# A nanobody against an AraC/XylS-type helix-turn-helix domain

The site on this Bacteroidota protein, which contains an AraC/XylS-type helix-turn-helix domain, mixes hydrophobic side chains with closely spaced acids and bases. A binder must cover the nonpolar surface while accommodating charges of both signs. All structures and effects here are computed, and binding has not been measured.

Target: MNECLVAFAHSMKPYFFDHSIVYPGQLRLKIMELLYDVAEGNRNMFLQILQLHEPVKADIKQVVEQHYASPVSLSELAYLSGRSLSSFKRDFQLIYNMSPALWIREKRLEKAKEMLETTVLPVSDICYTLGFENVSHFSRIFKEFHGQPPTLFRS

Starting nanobody: QVQLQESGGGLVQAGDSLRLSCTTSGSTNNIFAVGWFRQAPGEEREFGASINRRGVTEYADSVKGRFTISRDNAKNTVYLQMNSLKAEDTAVYYCAARVVDDDDVSDYEFYWGQGTQVTVSS

Predicted complex (target, then binder):
């Protein structure tokens, strides 16, 4: 343990004494290395450190606004927000009063309309890009949401 | 799971009006749209009307102008106001919900109520 901590401290010197750029993910990884080294011979201490050193929760609104148009899973969105899937669903419900899956579906349908109006992409390409796997199903859901089929939103 | 309960069916005379209600319960946070379907004896179930969370409505041609779908979010209830009823409107009316899958945004489920009988006599 002490030998591992000394090696860790030496590995951190460039991040503190050099004027190099430190990316947040690299620093987080280094912190995880420290926590693991401390816990090497003491499981109870490691579990206590994990309890005290919970990941910083990100703003759910920012995470979902940045990623809704990509074919990401709800588990990936939860991870990006620093939450378990169940905590993500619960916190999302408290903020939006709707499920994350429903919110993403509606946001993708709003984006689909924008893409139809501002690009020349085929309906199938828009469908696939936004994470829908079936063009016929997409067109029906789009009509249910917007009141008109996708082809009527072409300019 | 989503549960749907219809009410308001009954026997009416041609030309009368009737209002159906569909109360949703359970996991209602996933409901994308709610609609009404109907099935006359010996026929297939047919679409009547639907309404989404934003209030956008869709009607089958056979009921346009006579039926109005609406919703009350505070009561988790969707209404079908049926005016100028005809004998051919006699059917079992089913409430249905299109629900987004909790774990897969690309998946839908379709949940049905038990149905309510509407009978229009001449």
């Amino acid at each position: 343990m002490n030998e591992c901590l000394v090696a860790f401290a030496h590995s951190m010197k460039p991040y503190f004494f050099d004027h190099s750029i430190v990316y947040p993910g690299q620093l987080r990884l280094k912190i995880m290395e420290l926590l693991y080294d401390v816990a090497e011979g003491n499981r109870n201490m490691f579990l206590q450190i994990l309890q005290l050193h919970e990941p910083v929760k990100a703003d759910i609104k920012q995470v979902v606004e940045q990623h809704y148009a990509s074919p990401v899973s709800l588990s990936e969105l939860a991870y990006l927000s620093g939450r378990s899937l169940s905590s993500f669903k619960r916190d999302f419900q408290l903020i939006y009063n709707m499920s994350p899956a429903l919110w993403i579906r509606e946001k993708r349908l709003e984006k689909a309309k924008e893409m139809l109006e501002t690009t020349v992409l085929p309906v199938s390409d828009i469908c696939y890009t936004l994470g829908f796997e079936n063009v016929s199903h997409f067109s029906r859901i789009f009509k249910e949401f917007h009141g008109q089929p996708p082809t009527l939103f072409r300019s | 799971q989503v549960q749907l309960q219809e009410s308001g069916g009954g026997l009416v005379q041609a030309g009368d009006s009737l209002r159906l209600s569909c109360t949703t319960s359970g996991s209602t946070n996933n409901i994308f749209a709610v609609g009404w379907f109907r099935q006359a004896p010996g026929e297939e179930r047919e679409f009547g009307a639907s309404i989404n969370r934003r209030g956008v409505t869709e009607y089958a041609d056979s009921v346009k102008g006579r039926f109005t779908i609406s919703r009350d979010n505070a009561k988790n209830t969707v209404y079908l106001q049926m005016n100028s009823l005809k004998a051919e409107d006699t059917a079992v009316y089913y409430c249905a919900a299109r629900v987004v899958d909790d774990d897969d945004v690309s998946d839908y489920e379709f949940y049905w109520g038990q149905g309510t009988q509407v009978t229009v006599s001449s």

Numbering is sequential along each chain, with no antibody scheme. Each step mutates the incumbent, the best design so far.

## CDR1 and the surface around Leu102

Step 1 changes binder Asn30, which hydrogen-bonds to target Ser99, to Arg. The predicted effect is positive, and Arg30 is kept. It only grazes target Ser99 and Leu102, so the contacts do not explain the gain.

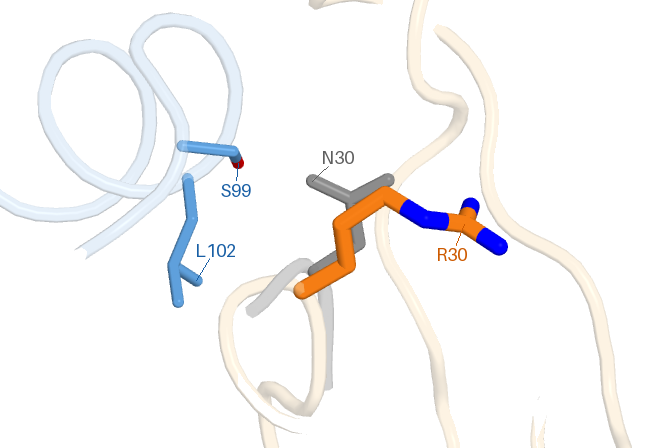
Asn30 to Arg near Ser99 and Leu102, with the old side chain gray, the new one orange and target residues blue. Each close-up shows one of several predicted models, with close polar atoms joined by dashes; the discussion ignores those that don't recur across predictions.

Step 2 combines Phe32 to Tyr with Asp101 to Glu. Phe32 lies against target Leu102, Arg105, Glu106, Leu109, Ile141 and Phe145, while Asp101 brushes Ala101. Predicted affinity decreases sharply, and both are discarded. Glu101 still brushes Ala101, but Tyr32 packs only on Leu102 and Glu144. Its hydroxyl may fit poorly in this largely nonpolar patch.

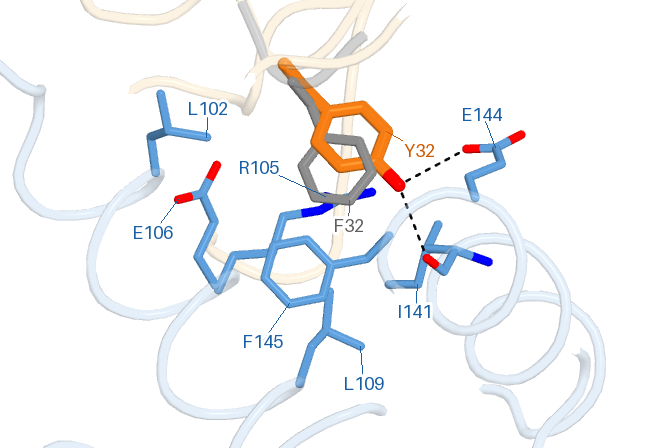
Phe32 to Tyr among target Leu102, Arg105, Leu109, Ile141, Glu144 and Phe145.

## The charged surface around Glu144

Step 3 makes Arg98 to Tyr and Asp103 to Trp. Arg98 packs on target Ile141 and pairs with Glu144, close to the like charge of Arg140; Asp103 pairs with Lys89. The design is far inferior by the score and is dropped. No reliable pose emerges, so new contacts cannot be read.

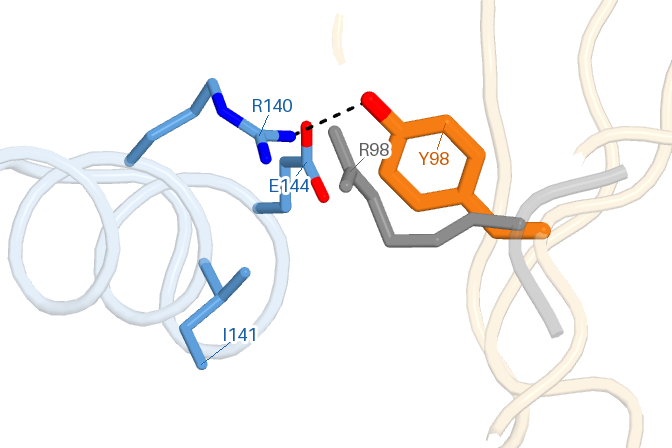
Arg98 to Tyr, with target Arg140, Ile141 and Glu144.

Step 4 takes Val56, which skims target Glu144 through Gly147, to Tyr. The modelled interaction gets much weaker, so Val stays. The ring does pack on Phe145 and His146, but its bulk may be awkward at this edge.

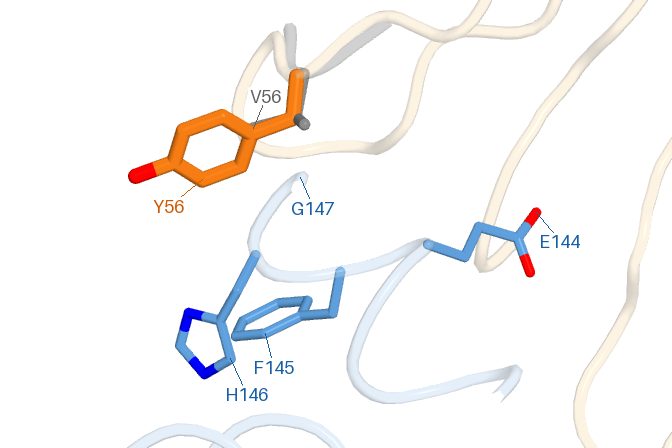
Val56 to Tyr beside target Glu144, Phe145, His146 and Gly147.

Step 5 mutates Arg98, still paired with target Glu144 and near Arg140, to Glu. This is predicted to strengthen binding greatly and is carried forward. Glu98 forms salt bridges with target Arg105 and Arg140. Attracting two arginines apparently outweighs having the acidic Glu144 nearby.

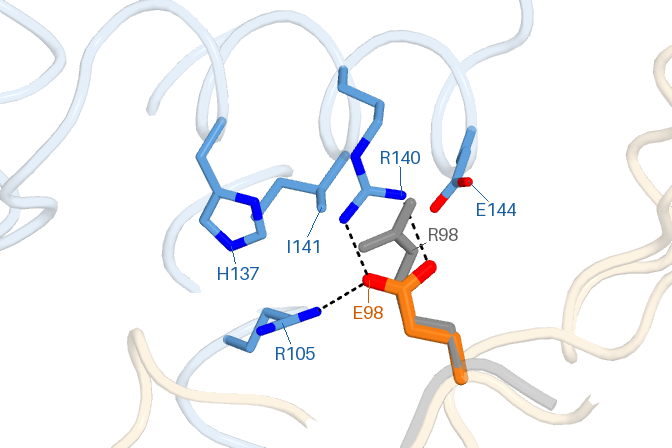
Arg98 to Glu among target Arg105, Arg140 and Glu144.

Step 6 brings Glu58 to Arg and Asp104 to Ser. Glu58 pairs with target Lys143, and Asp104 has no stable contact. Predicted affinity increases, and both join the incumbent. Arg58 pairs with Glu144 and packs along Lys143 and Gly147, despite the lysine's charge; Ser104 grazes Leu74 and Ala101. Binder Ala33 and Ser50 also engage Glu144. Better coverage of that acid may explain the gain, though neither mutation is isolated.

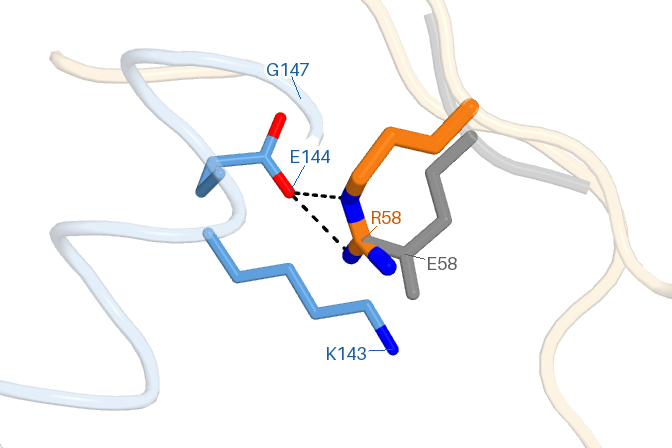
Glu58 to Arg with target Lys143, Glu144 and Gly147.

Step 7 tries Val56 to Phe, at the Glu144–Gly147 edge, with Tyr108 to Trp, where Tyr rests on target His137. The predicted effect is strongly negative, and neither is kept. Trp108 adds a hydrogen bond to His137, but Phe56 hardly reaches Phe145 and binder Arg58 leaves Gly147. As in step 4, a ring at 56 may be the problem.

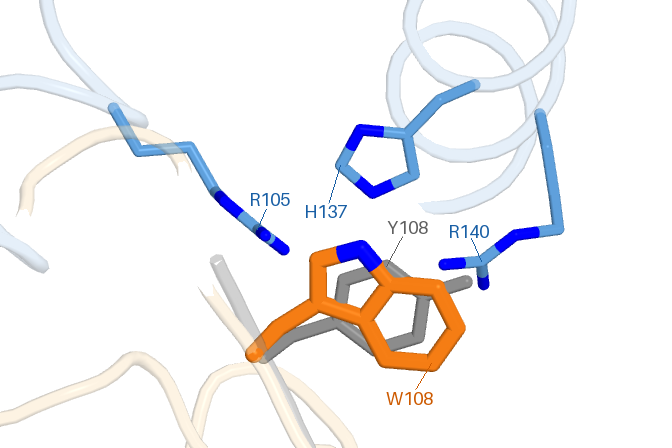
Tyr108 to Trp near target Arg105, His137 and Arg140.

Step 8 changes Arg58 to Tyr and Asp102 to Tyr, at positions salt-bridged to target Glu144 and Lys89 respectively. The modelled interaction gets far weaker, and the incumbent stands. The rings pack on Lys143 and Lys89, while binder Ala33 and Ser50 lose Glu144. Packing seems a poor substitute for these charge pairs.

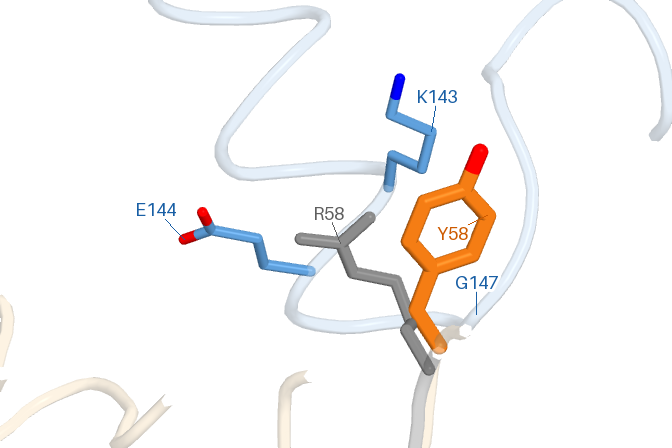
Arg58 to Tyr with target Lys143, Glu144 and Gly147.

## Where CDR1 and CDR2 meet the target

Step 9 mutates Arg54, which leans on target Phe145, to Trp. This is predicted to weaken binding severely and is set aside. Trp54 hydrogen-bonds to Glu106 and packs on Leu109, Glu144 and Phe145, but binder Asn29 loses its packing on Gln93 and Met98 and its backbone bond to Ser99. The indole probably shifts the binder, gaining locally at a cost elsewhere.

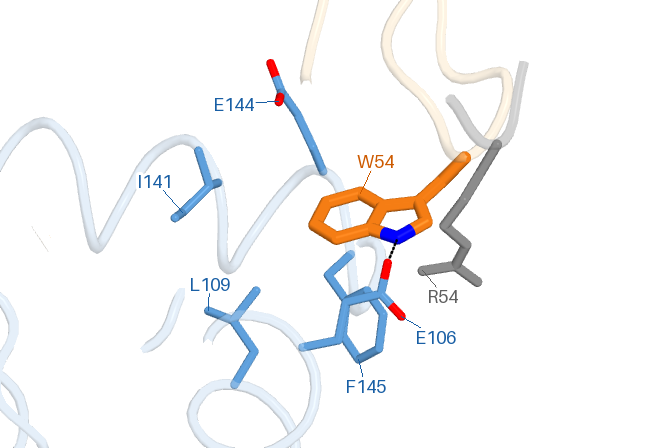
Arg54 to Trp near target Glu106, Leu109, Glu144 and Phe145, with the old binder laid onto the new pose.

Step 10 pairs Asn29 to Ser with Asp101 to Gly. Asn29 holds target Gln93, Met98 and Ser99, and Asp101 brushes Ala101. Predicted affinity is essentially unchanged, so the incumbent remains. Ser29 preserves both hydrogen bonds and the Met98 packing, and Gly101 still brushes Ala101, which may explain the tolerance.

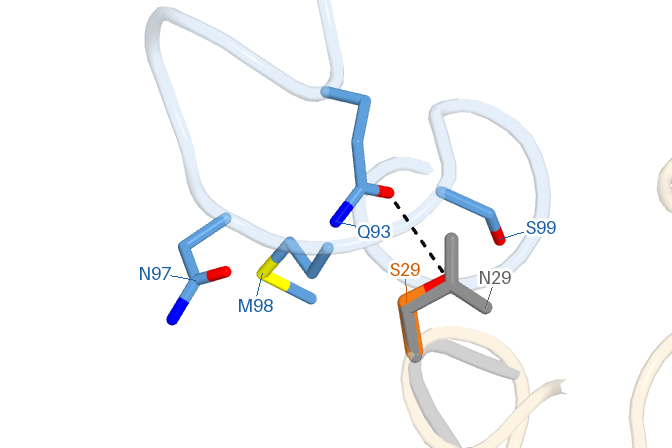
Asn29 to Ser beside target Gln93, Met98 and Ser99.

Step 11 makes Asn52 to Asp and Val56 to Arg. Asn52 hydrogen-bonds to the backbone of target Glu144 and Phe145, which Val56 skims. By the score, the result is far inferior and is dropped. Arg56 packs on Phe145, but Asp52 loses the backbone bonds, plausibly because a carboxylate cannot donate to carbonyls. Bulk at 56 may also contribute.

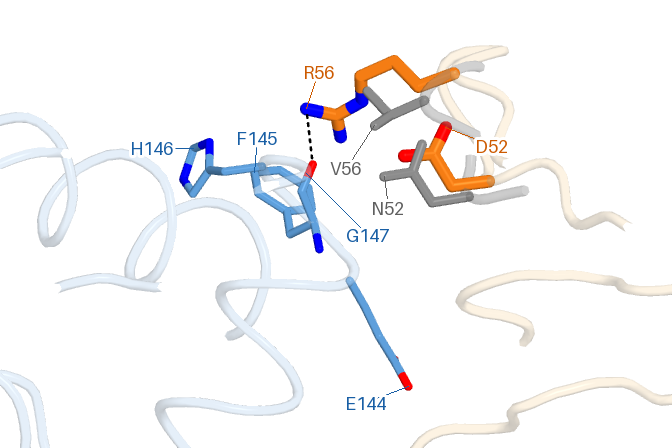
Val56 to Arg and Asn52 to Asp along target Glu144 through Gly147.

Step 12 combines Asn29 to Ser, at target Gln93, Met98 and Ser99, with Arg30 to Asn, where Arg now packs on Ser99. The predicted effect is negative, and neither stays. Asn30 hydrogen-bonds to Ser99, while Ser29 keeps Gln93 and Met98 but lacks the backbone bond. Steps 1 and 10 suggest that losing Arg30 is the likelier cause.

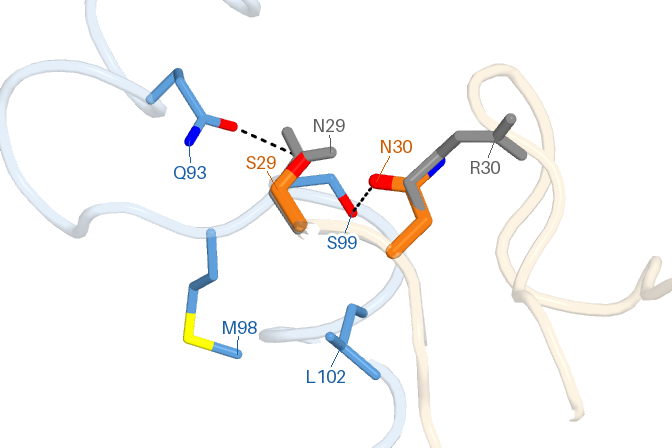
Asn29 to Ser and Arg30 to Asn near target Gln93, Met98, Ser99 and Leu102.

Step 13 changes Ser50 to Asn and Arg53 to Asn. Ser50 hydrogen-bonds to target Glu144; Arg53 lies across Met98 and Leu102 and pairs with Glu106. The modelled interaction gets weaker, and both are rejected. Asn50 merely grazes Glu144, and Asn53 offers only a hydrogen bond to Glu106, presumably lacking arginine's reach and charge.

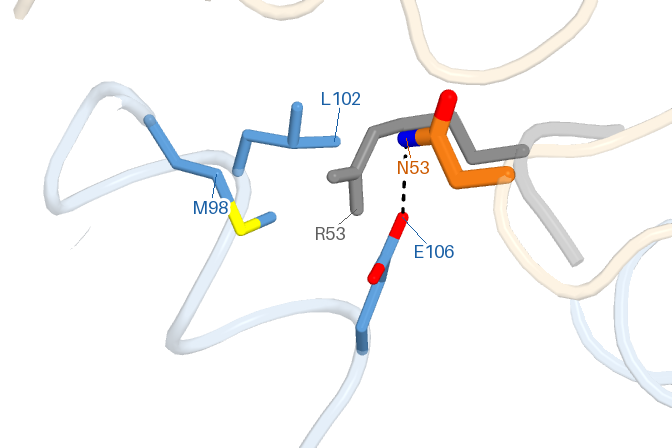
Arg53 to Asn with target Met98, Leu102 and Glu106.

## The central patch and its rim

Step 14 introduces Arg30 to Met, at target Ser99, and Val100 to Tyr, where Val nestles against Ala101, Leu102 and Arg105. Predicted affinity decreases steeply, leaving the incumbent in place. Met30 makes little contact. Tyr100 reaches His137 with a hydrogen bond but leaves Ala101, and binder Glu98 loses its bridge to Arg105, suggesting that the ring crowds its neighbors.

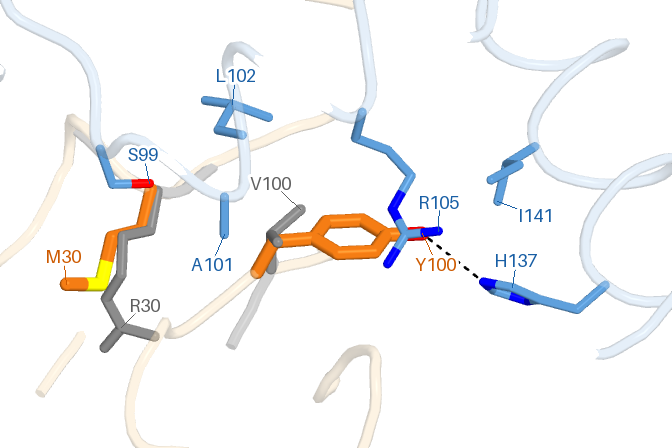
Val100 to Tyr and Arg30 to Met near target Ser99, Ala101, Leu102, Arg105 and His137.

Step 15 makes Phe32 to Asn and Phe110 to His. Phe32 spans the patch from target Leu102 to Phe145, whereas Phe110 just brushes Arg140. The predicted effect is heavily negative, and both are discarded. Asn32 retains only Leu102, and His110 has no lasting contact. A small amide probably leaves the hydrophobic surface uncovered.

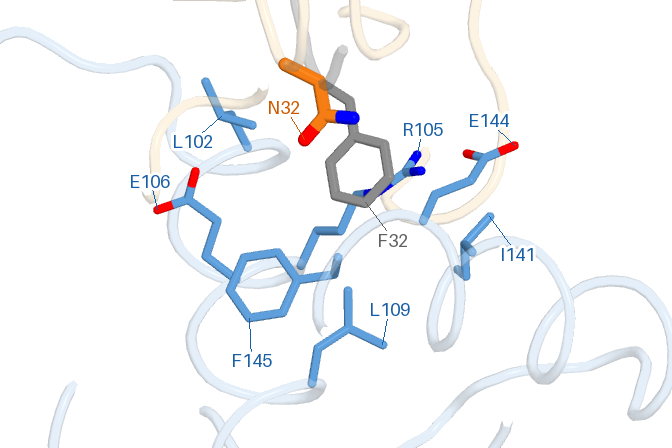
Phe32 to Asn among target Leu102, Arg105, Leu109, Ile141 and Phe145.

Step 16 tries Phe32 to Leu in that patch, with Tyr108 to Ala, where Tyr rests on target His137. The pair is predicted to weaken binding greatly and is dropped. Leu32 reaches only Leu102 and Arg105, and Ala108 loses contact. Hydrophobicity without the ring's breadth may be insufficient at 32, though the loss at 108 could matter too.

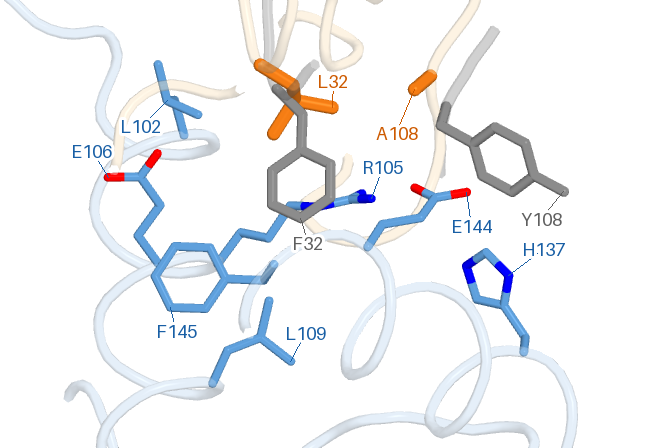
Phe32 to Leu and Tyr108 to Ala with target Leu102, Arg105, Leu109, His137 and Phe145.

Step 17 mutates Arg58 to Lys and Asp107 to Val. Arg58 covers target Lys143, Glu144 and Gly147; Asp107 grazes Arg105. The design is inferior by the score, so the incumbent holds. Val107 still grazes Arg105, and Lys58 keeps the Glu144 bridge but loses the packing, hinting that arginine's shape counts alongside its charge.

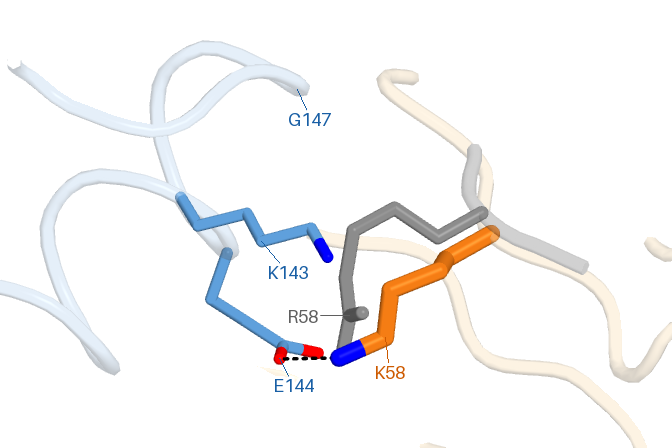
Arg58 to Lys with target Lys143, Glu144 and Gly147.

Step 18 combines Gly55 to Ser with Ser106 to Asn. Gly55 has no stable contact, and the backbone of Ser106 hydrogen-bonds to target His137. The modelled interaction gets stronger, and both are kept. Ser55 stays clear of the target, while Asn106 bonds to the Gly131 backbone and packs on Glu133. Binder Val105 gains Leu74 and loses Arg105. The amide's reach may help, although Ser55 could influence its loop's shape.

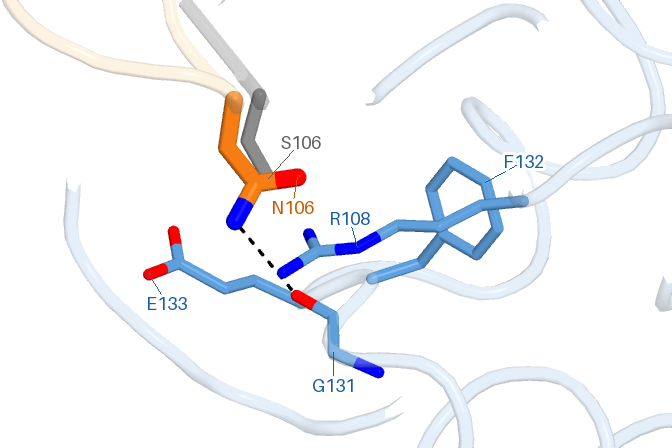
Ser106 to Asn beside target Gly131, Phe132 and Glu133.

## What the predictions favor

The step 18 design is the overall best, far superior to the start by the score and with a confidently modelled interface. It carries Arg30, Ser55, Arg58, Glu98, Ser104 and Asn106.

Final nanobody: QVQLQESGGGLVQAGDSLRLSCTTSGSTNRIFAVGWFRQAPGEEREFGASINRRSVTRYADSVKGRFTISRDNAKNTVYLQMNSLKAEDTAVYYCAAEVVDDDSVNDYEFYWGQGTQVTVSS

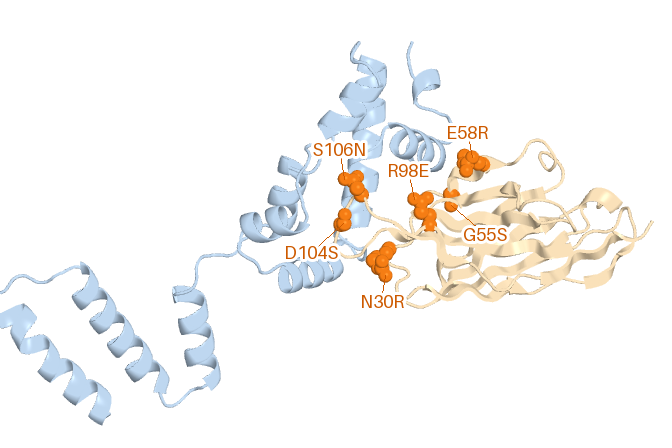
The final complex, with the target pale blue, the binder pale orange and side chains that differ from the start as orange spheres.

The predictions favor Phe at binder position 32, covering target Leu102, Leu109, Ile141 and Phe145, with a compact Val100 nearby. The clearest single gain comes from an acid at 98, between target Arg105 and Arg140. Arg30 also helps, for reasons the contacts leave unclear.

Evidence from paired mutations favors binder Arg58 and Ser50 at target Glu144, Arg53 at Glu106, and Asp102 and Asp103 at Lys89. Small polar side chains suit the rim: Asn or Ser at 29 for target Gln93, and Asn52 and Asn106 for the target's backbone.

The models argue against replacing Phe32, giving up those salt bridges for aromatic packing, or adding bulk at 54, 56 and probably 100. Extra local contacts do not reliably raise predicted affinity, especially when they disturb contacts elsewhere.